The surface of this nuclear transport factor 2 family protein, from Halalkalibacter oceani, poses a problem of mixed chemistry. Greasy methionine, valine and aromatic side chains lie close to glutamines and acidic residues, so an antibody has to cover the hydrocarbon without stranding polar groups away from water. All structures and outcomes here are computed rather than measured, and each change in binding reflects how a structure prediction model rates that variant's interface.

The target sequence is: MTNDETFIREFDQAFTSGNLTWIAEHVVEDIEWTVIGEPALKGKQALLDGISQMMAQPLEEHQLLRVVANQQWAVVEGTMEMEVEQGIRHAFSVCDLYDLEDGKVKALTTYVVDRGEVK

The starting antibody variable domains are: VH: EVQLVESGGGLVQPGGSLRLSCAASGFLIEDYYMNWVRQAPGKGLEWVSYITYYLDNEYYADSVKGRFTISRDNAKNSLYLQMNSLRAEDTAVYYCARWKVGNFNKNKSKSLDYWGQGTLVTVSS VL: DIVMTQSPLSLPVTPGEPASISCRSSQSLSFMFSLNFLDWYLQKPGQSPQLLIYLASFRDSGVPDRFSGSGSGTDFTLKISRVEAEDVGVYYCMQTLGTATFGQGTRLEIK

Residues are numbered sequentially along each chain, not by an antibody numbering scheme. At the start, the light chain's first binding loop, CDR-L1, lies against the target's strands, with CDR-L2 beside it, while heavy-chain CDR-H2 meets the target's helices.

The first round tries heavy-chain N57->E, and the predicted effect is neutral. Both side chains rest against target Q45, so the added charge finds no new partner. Heavy-chain T52 picks up a contact with the same glutamine, while a few contacts elsewhere slip away. The starting design stays.

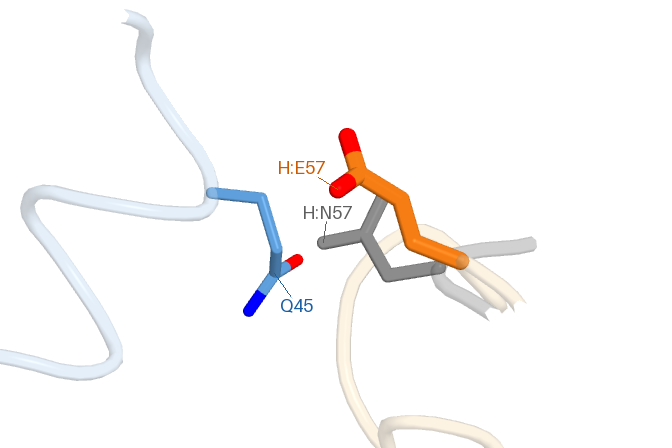
Heavy-chain N57->E beside target Q45, with the old binder laid onto the new pose, the old side chain in gray, the new one in orange and the target in blue. In every panel, a dashed line is a polar contact in that particular model; the text goes by what most predictions agree on, which may be fewer bonds.

Light-chain F31->T, in CDR-L1, is predicted to be tolerated. The phenylalanine lies against target W33, V35, E38 and L41, whereas the small threonine only grazes E38. Heavy-chain Y50 also loses its hydrogen bond to target D49. The contacts don't explain why this costs so little, and the substitution is not kept.

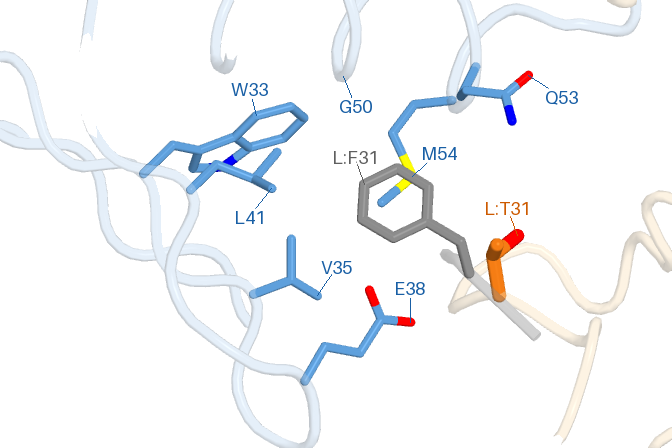
Light-chain F31->T with target W33, V35, E38, L41, G50, Q53 and M54.

With light-chain F58->R, in CDR-L2, the antibody is far less likely to bind, by the model. The phenylalanine spreads across target Q57 and the stretch from E83 to Q86. Arginine still packs against Q57 and hydrogen-bonds to it and to the backbone of E83 and V84, but the broad packing is gone, and light-chain M32 and L35 lose contacts too. Despite the nearby glutamates, this patch seems to suit a flat ring better than a flexible, charged side chain.

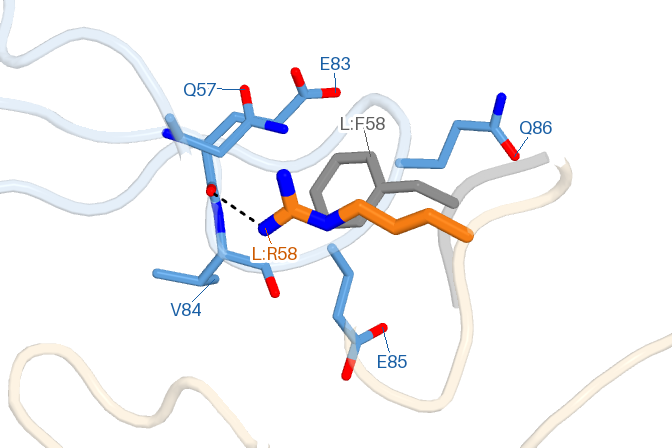
Light-chain F58->R with target Q57 and E83 through Q86.

Light-chain F58->N comes next, and the predicted effect is strongly negative. Asparagine only brushes target Q57 and Q86, and light-chain M32 again loses target V112. Since a long cation and a short neutral amide both fare badly, the likely common cause is the missing ring, which can lie on backbone and on the hydrocarbon parts of polar side chains. F58 stays.

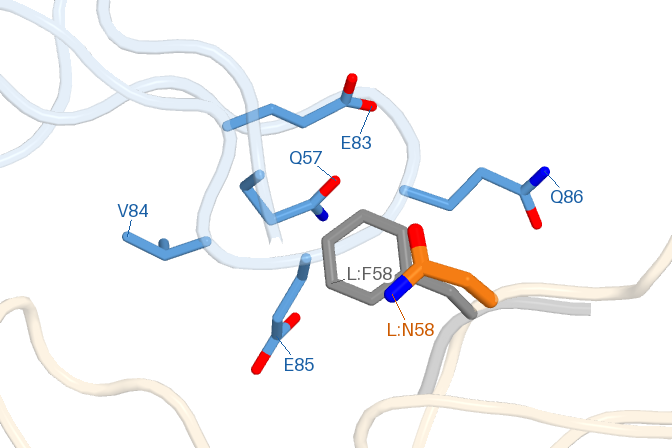
Light-chain F58->N with target Q57 and E83 through Q86.

A round combining heavy-chain S109->A with light-chain F33->Y/F58->N is predicted to be damaging. Alanine, like the serine in CDR-H3, hardly reaches target A56. Tyrosine keeps the phenylalanine's place among target M54, L59, M80, M82, F92 and V112, while asparagine again makes only glancing contact. Given the previous round, F58->N is the likely culprit. The drop is smaller this time, but neither companion substitution can be singled out for that, and all are discarded.

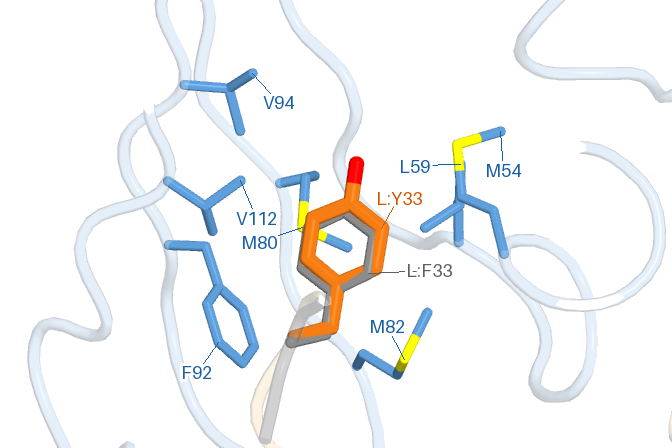
Light-chain F33->Y with target M54, L59, M80, M82, F92, V94 and V112.

Light-chain F37->I leaves the antibody about as likely to bind, by the model. This CDR-L1 ring leans on target Q53, which the shorter isoleucine scarcely reaches. Light-chain F31 loses target V35, and light-chain L35 loses target Q57. The design appears to absorb these losses, but with nothing gained, F37 remains.

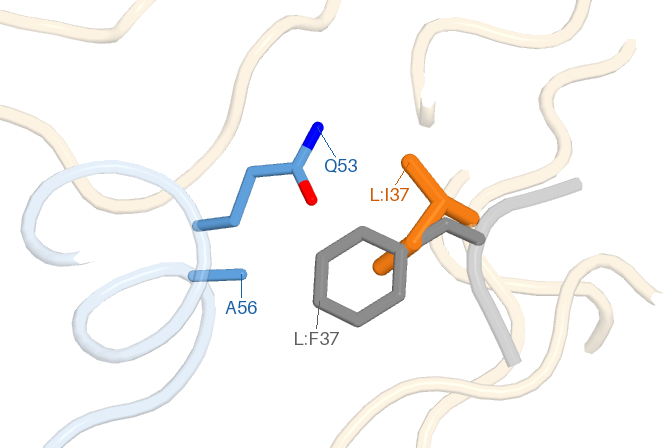
Light-chain F37->I with target Q53 and A56.

For heavy-chain N103->A, in CDR-H3, the predicted effect is positive. Neither residue makes steady contact with the target. Along the same loop, heavy-chain S109 settles against target A56 and heavy-chain K110 leaves target Q53. Alanine may change the loop's preferred shape, though the contacts alone don't account for the gain. This becomes the best design so far.

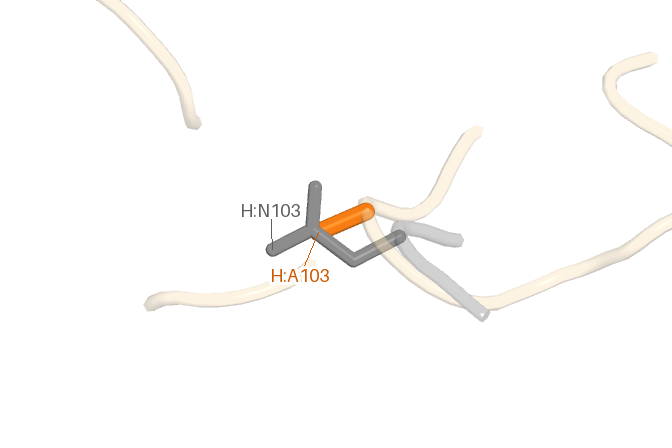
Heavy-chain N103->A, with no target residue close enough to be drawn.

On that background, light-chain F31->W is predicted to be advantageous. The phenylalanine now packs only against target E38 and Q53. Tryptophan keeps both and extends to target W33, G50 and M54, bridging strand and helix. Glycine has no side chain, which plausibly leaves room for the larger ring. Taken with the threonine result, this suggests that phenylalanine adds little here, while an indole is wide enough to make useful contact. W31 is carried forward.

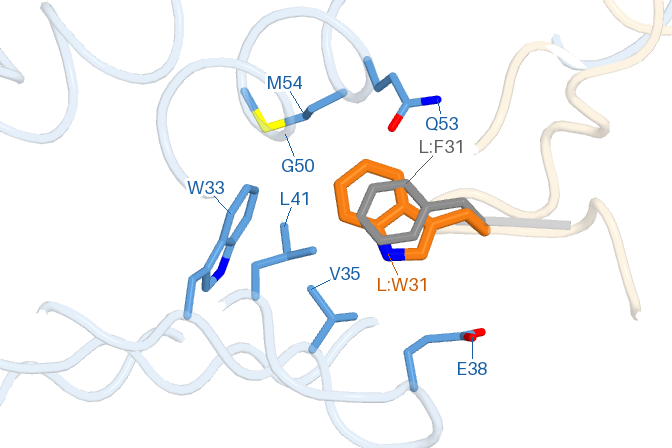
Light-chain F31->W with target W33, V35, E38, L41, G50, Q53 and M54.

Light-chain F37->I returns, now on the design with heavy-chain A103 and light-chain W31, and the predicted effect is negative. Phenylalanine here covers target Q53 and A56, while isoleucine just skims Q53. Light-chain W31 also loses target W33, and the backbone of light-chain L97 loses its hydrogen bond to target Q53. The ring may help position that glutamine, a role that could matter more in this design than in the starting one. F37 is retained.

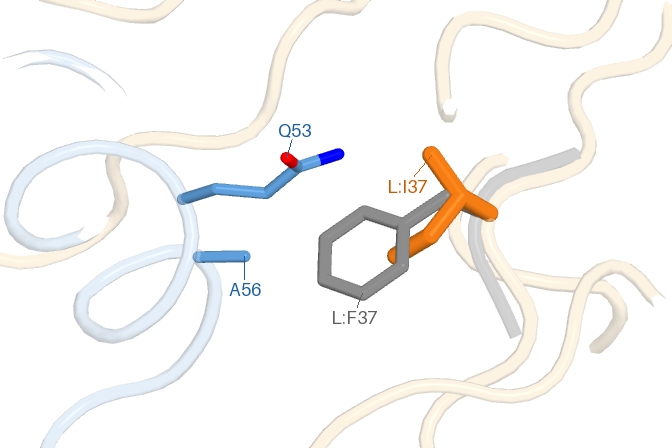
Light-chain F37->I with target Q53 and A56.

Heavy-chain Y59->L together with light-chain F33->E/L35->N is predicted to be severely damaging. The model cannot place this variant with confidence, so only the old contacts can be read. Heavy-chain Y59 hydrogen-bonds to target Q45 and D49, which a leucine side chain cannot do. Light-chain F33 fills the hydrophobic pocket lined by target M54, M80 and F92, and light-chain L35 covers target Q57, M82 and V84. Burying a carboxylate in that pocket should be costly, but the blame cannot be divided among the substitutions. None is kept.

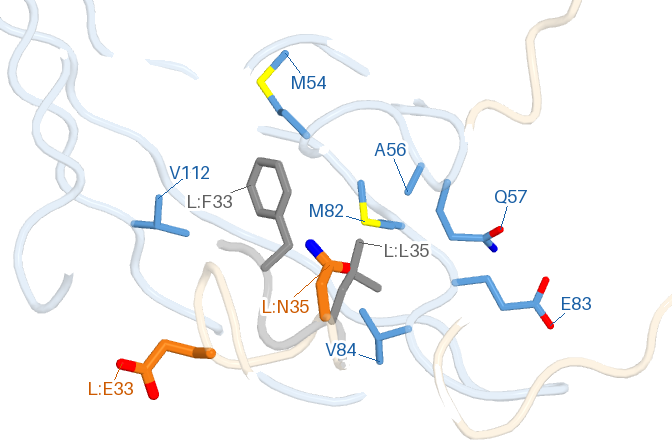
Light-chain F33->E/L35->N, laid onto the earlier design's pose, with target M54, A56, Q57, M82, E83, V84 and V112.

Heavy-chain N57->T makes no appreciable difference to predicted binding. Threonine reproduces both the packing and the hydrogen bond that asparagine now makes with target Q45, and heavy-chain T52 and L55 gain contact with that glutamine. With glutamate also tolerated earlier, the position seems to accept a range of polar side chains. The best design so far is unchanged.

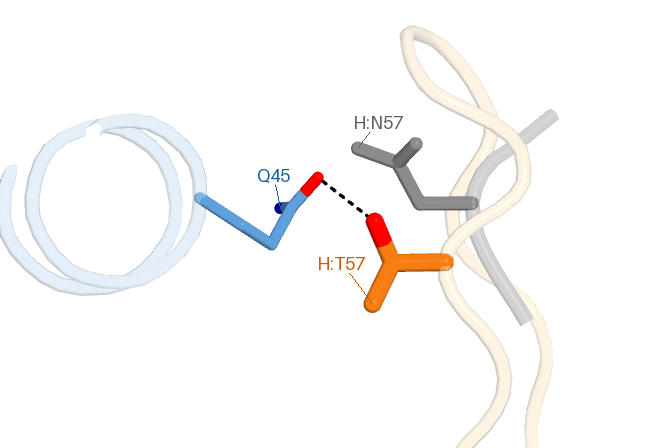
Heavy-chain N57->T beside target Q45.

Light-chain S34->L is predicted to be tolerated. In this design the serine sits only at the fringe of target D114, whereas leucine packs against target V84, H90 and F92. Elsewhere, heavy-chain Y50 hydrogen-bonds to target D49 and light-chain W31 reaches target V35. The extra contacts bring no clear benefit, for reasons they don't reveal, and serine stays.

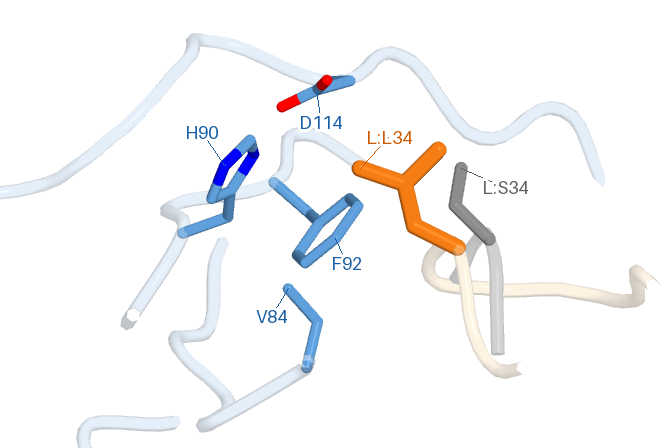
Light-chain S34->L with target V84, H90, F92 and D114.

With light-chain M32->I/F33->Y/S57->T, the antibody is more likely to bind, by the model. Isoleucine keeps the methionine's contacts with target W33, V35 and M54 but gives up V112. Tyrosine occupies the same pocket as phenylalanine. In CDR-L2, threonine preserves the serine's hydrogen bond to the backbone of target Q86 and adds packing against E85. Light-chain W31 also spreads onto target V35 and L41. Each substitution keeps much of the old chemistry, and the branched side chains may steady their loops, but no variant isolates the source of the gain. The whole set is carried forward.

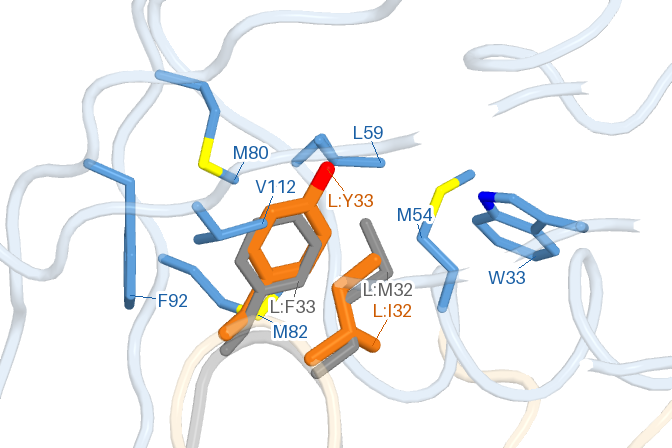
Light-chain M32->I/F33->Y with target W33, M54, L59, M80, M82, F92 and V112.

The predicted effect of light-chain S30->L is negligible. Serine and leucine alike sit at the edge of target E38, so the added hydrocarbon has little to cover. A hydrogen bond appears between heavy-chain Y54 and target D49, away from the substitution. The best design so far keeps its serine.

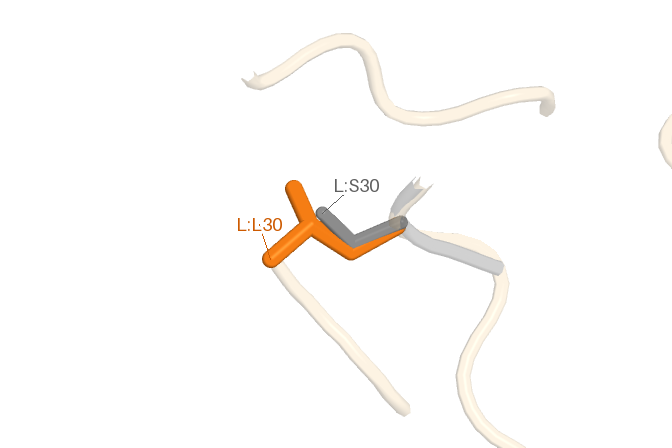
Light-chain S30->L, with no target residue near enough to be drawn.

Light-chain F37->I, tried on this updated design, makes binding less likely, by the model. Isoleucine does pack against target Q53 this time, as phenylalanine does. Yet light-chain L97 again loses its backbone hydrogen bond to that glutamine, and light-chain W31 loses target M54. In CDR-H3, heavy-chain K108 loses a backbone hydrogen bond with target A56, though K108 and S109 gain packing on target G18 and A56 respectively. Both setbacks for isoleucine involve L97 and W31, suggesting that the ring supports its neighbors in the designs carrying tryptophan. F37 stays.

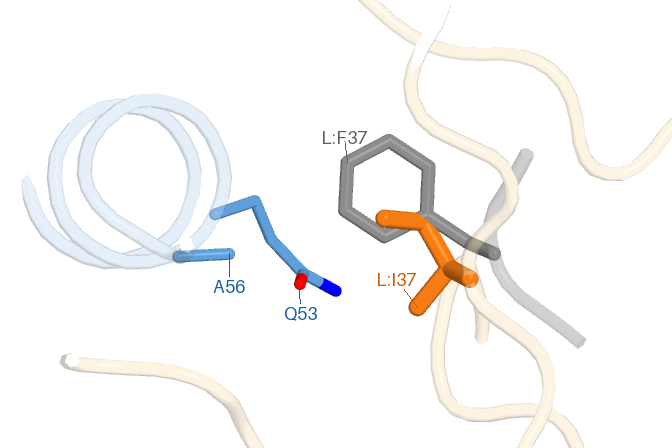
Light-chain F37->I with target Q53 and A56.

The best design overall carries heavy-chain N103->A and light-chain F31->W/M32->I/F33->Y/S57->T. By the model, it is far more likely to bind than the starting antibody, and its interface is predicted with confidence.

Its sequences are: VH: EVQLVESGGGLVQPGGSLRLSCAASGFLIEDYYMNWVRQAPGKGLEWVSYITYYLDNEYYADSVKGRFTISRDNAKNSLYLQMNSLRAEDTAVYYCARWKVGAFNKNKSKSLDYWGQGTLVTVSS VL: DIVMTQSPLSLPVTPGEPASISCRSSQSLSWIYSLNFLDWYLQKPGQSPQLLIYLATFRDSGVPDRFSGSGSGTDFTLKISRVEAEDVGVYYCMQTLGTATFGQGTRLEIK

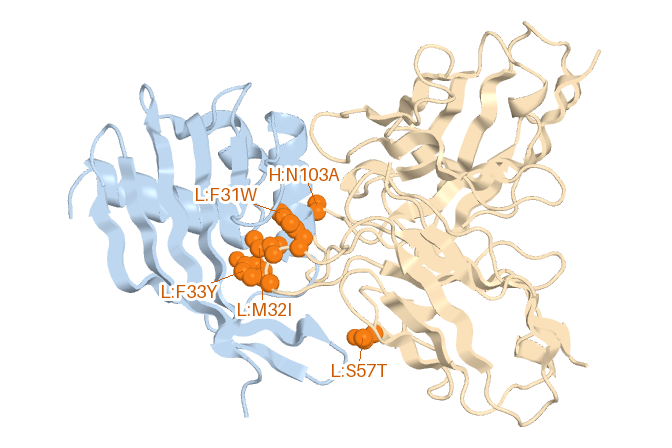
The final complex, with the target in pale blue, the antibody in pale orange and the side chains that differ from the start as orange spheres.

For this target, the predictions favor a hydrophobic CDR-L1 supported by aromatic rings. They favor tryptophan at light-chain 31, spanning target W33 to M54, and phenylalanine at light-chain 58, lying across target Q57 and E83 through Q86. The best design also has a ring at light-chain 33 in the pocket around target M80 and F92, flanked by aliphatic side chains at 32 and 35. Phenylalanine at light-chain 37 is preferred in the improved designs, beside the hydrogen bonds from the CDR-L3 backbone to target Q53.

Around that core, the modelled interface is polar. Heavy-chain Y33, Y50 and Y59 hydrogen-bond to target D49, heavy-chain 57 accepts several polar residues beside target Q45, and a small hydroxyl side chain at light-chain 57 holds the backbone of target Q86. Alanine is favored over asparagine at heavy-chain 103, even without steady contact. The predictions argue against trading the light-chain 58 ring for a polar side chain and, less specifically, against making the CDR-L1 core polar while removing heavy-chain Y59. They offer no reward for leucine at light-chain 30 or 34.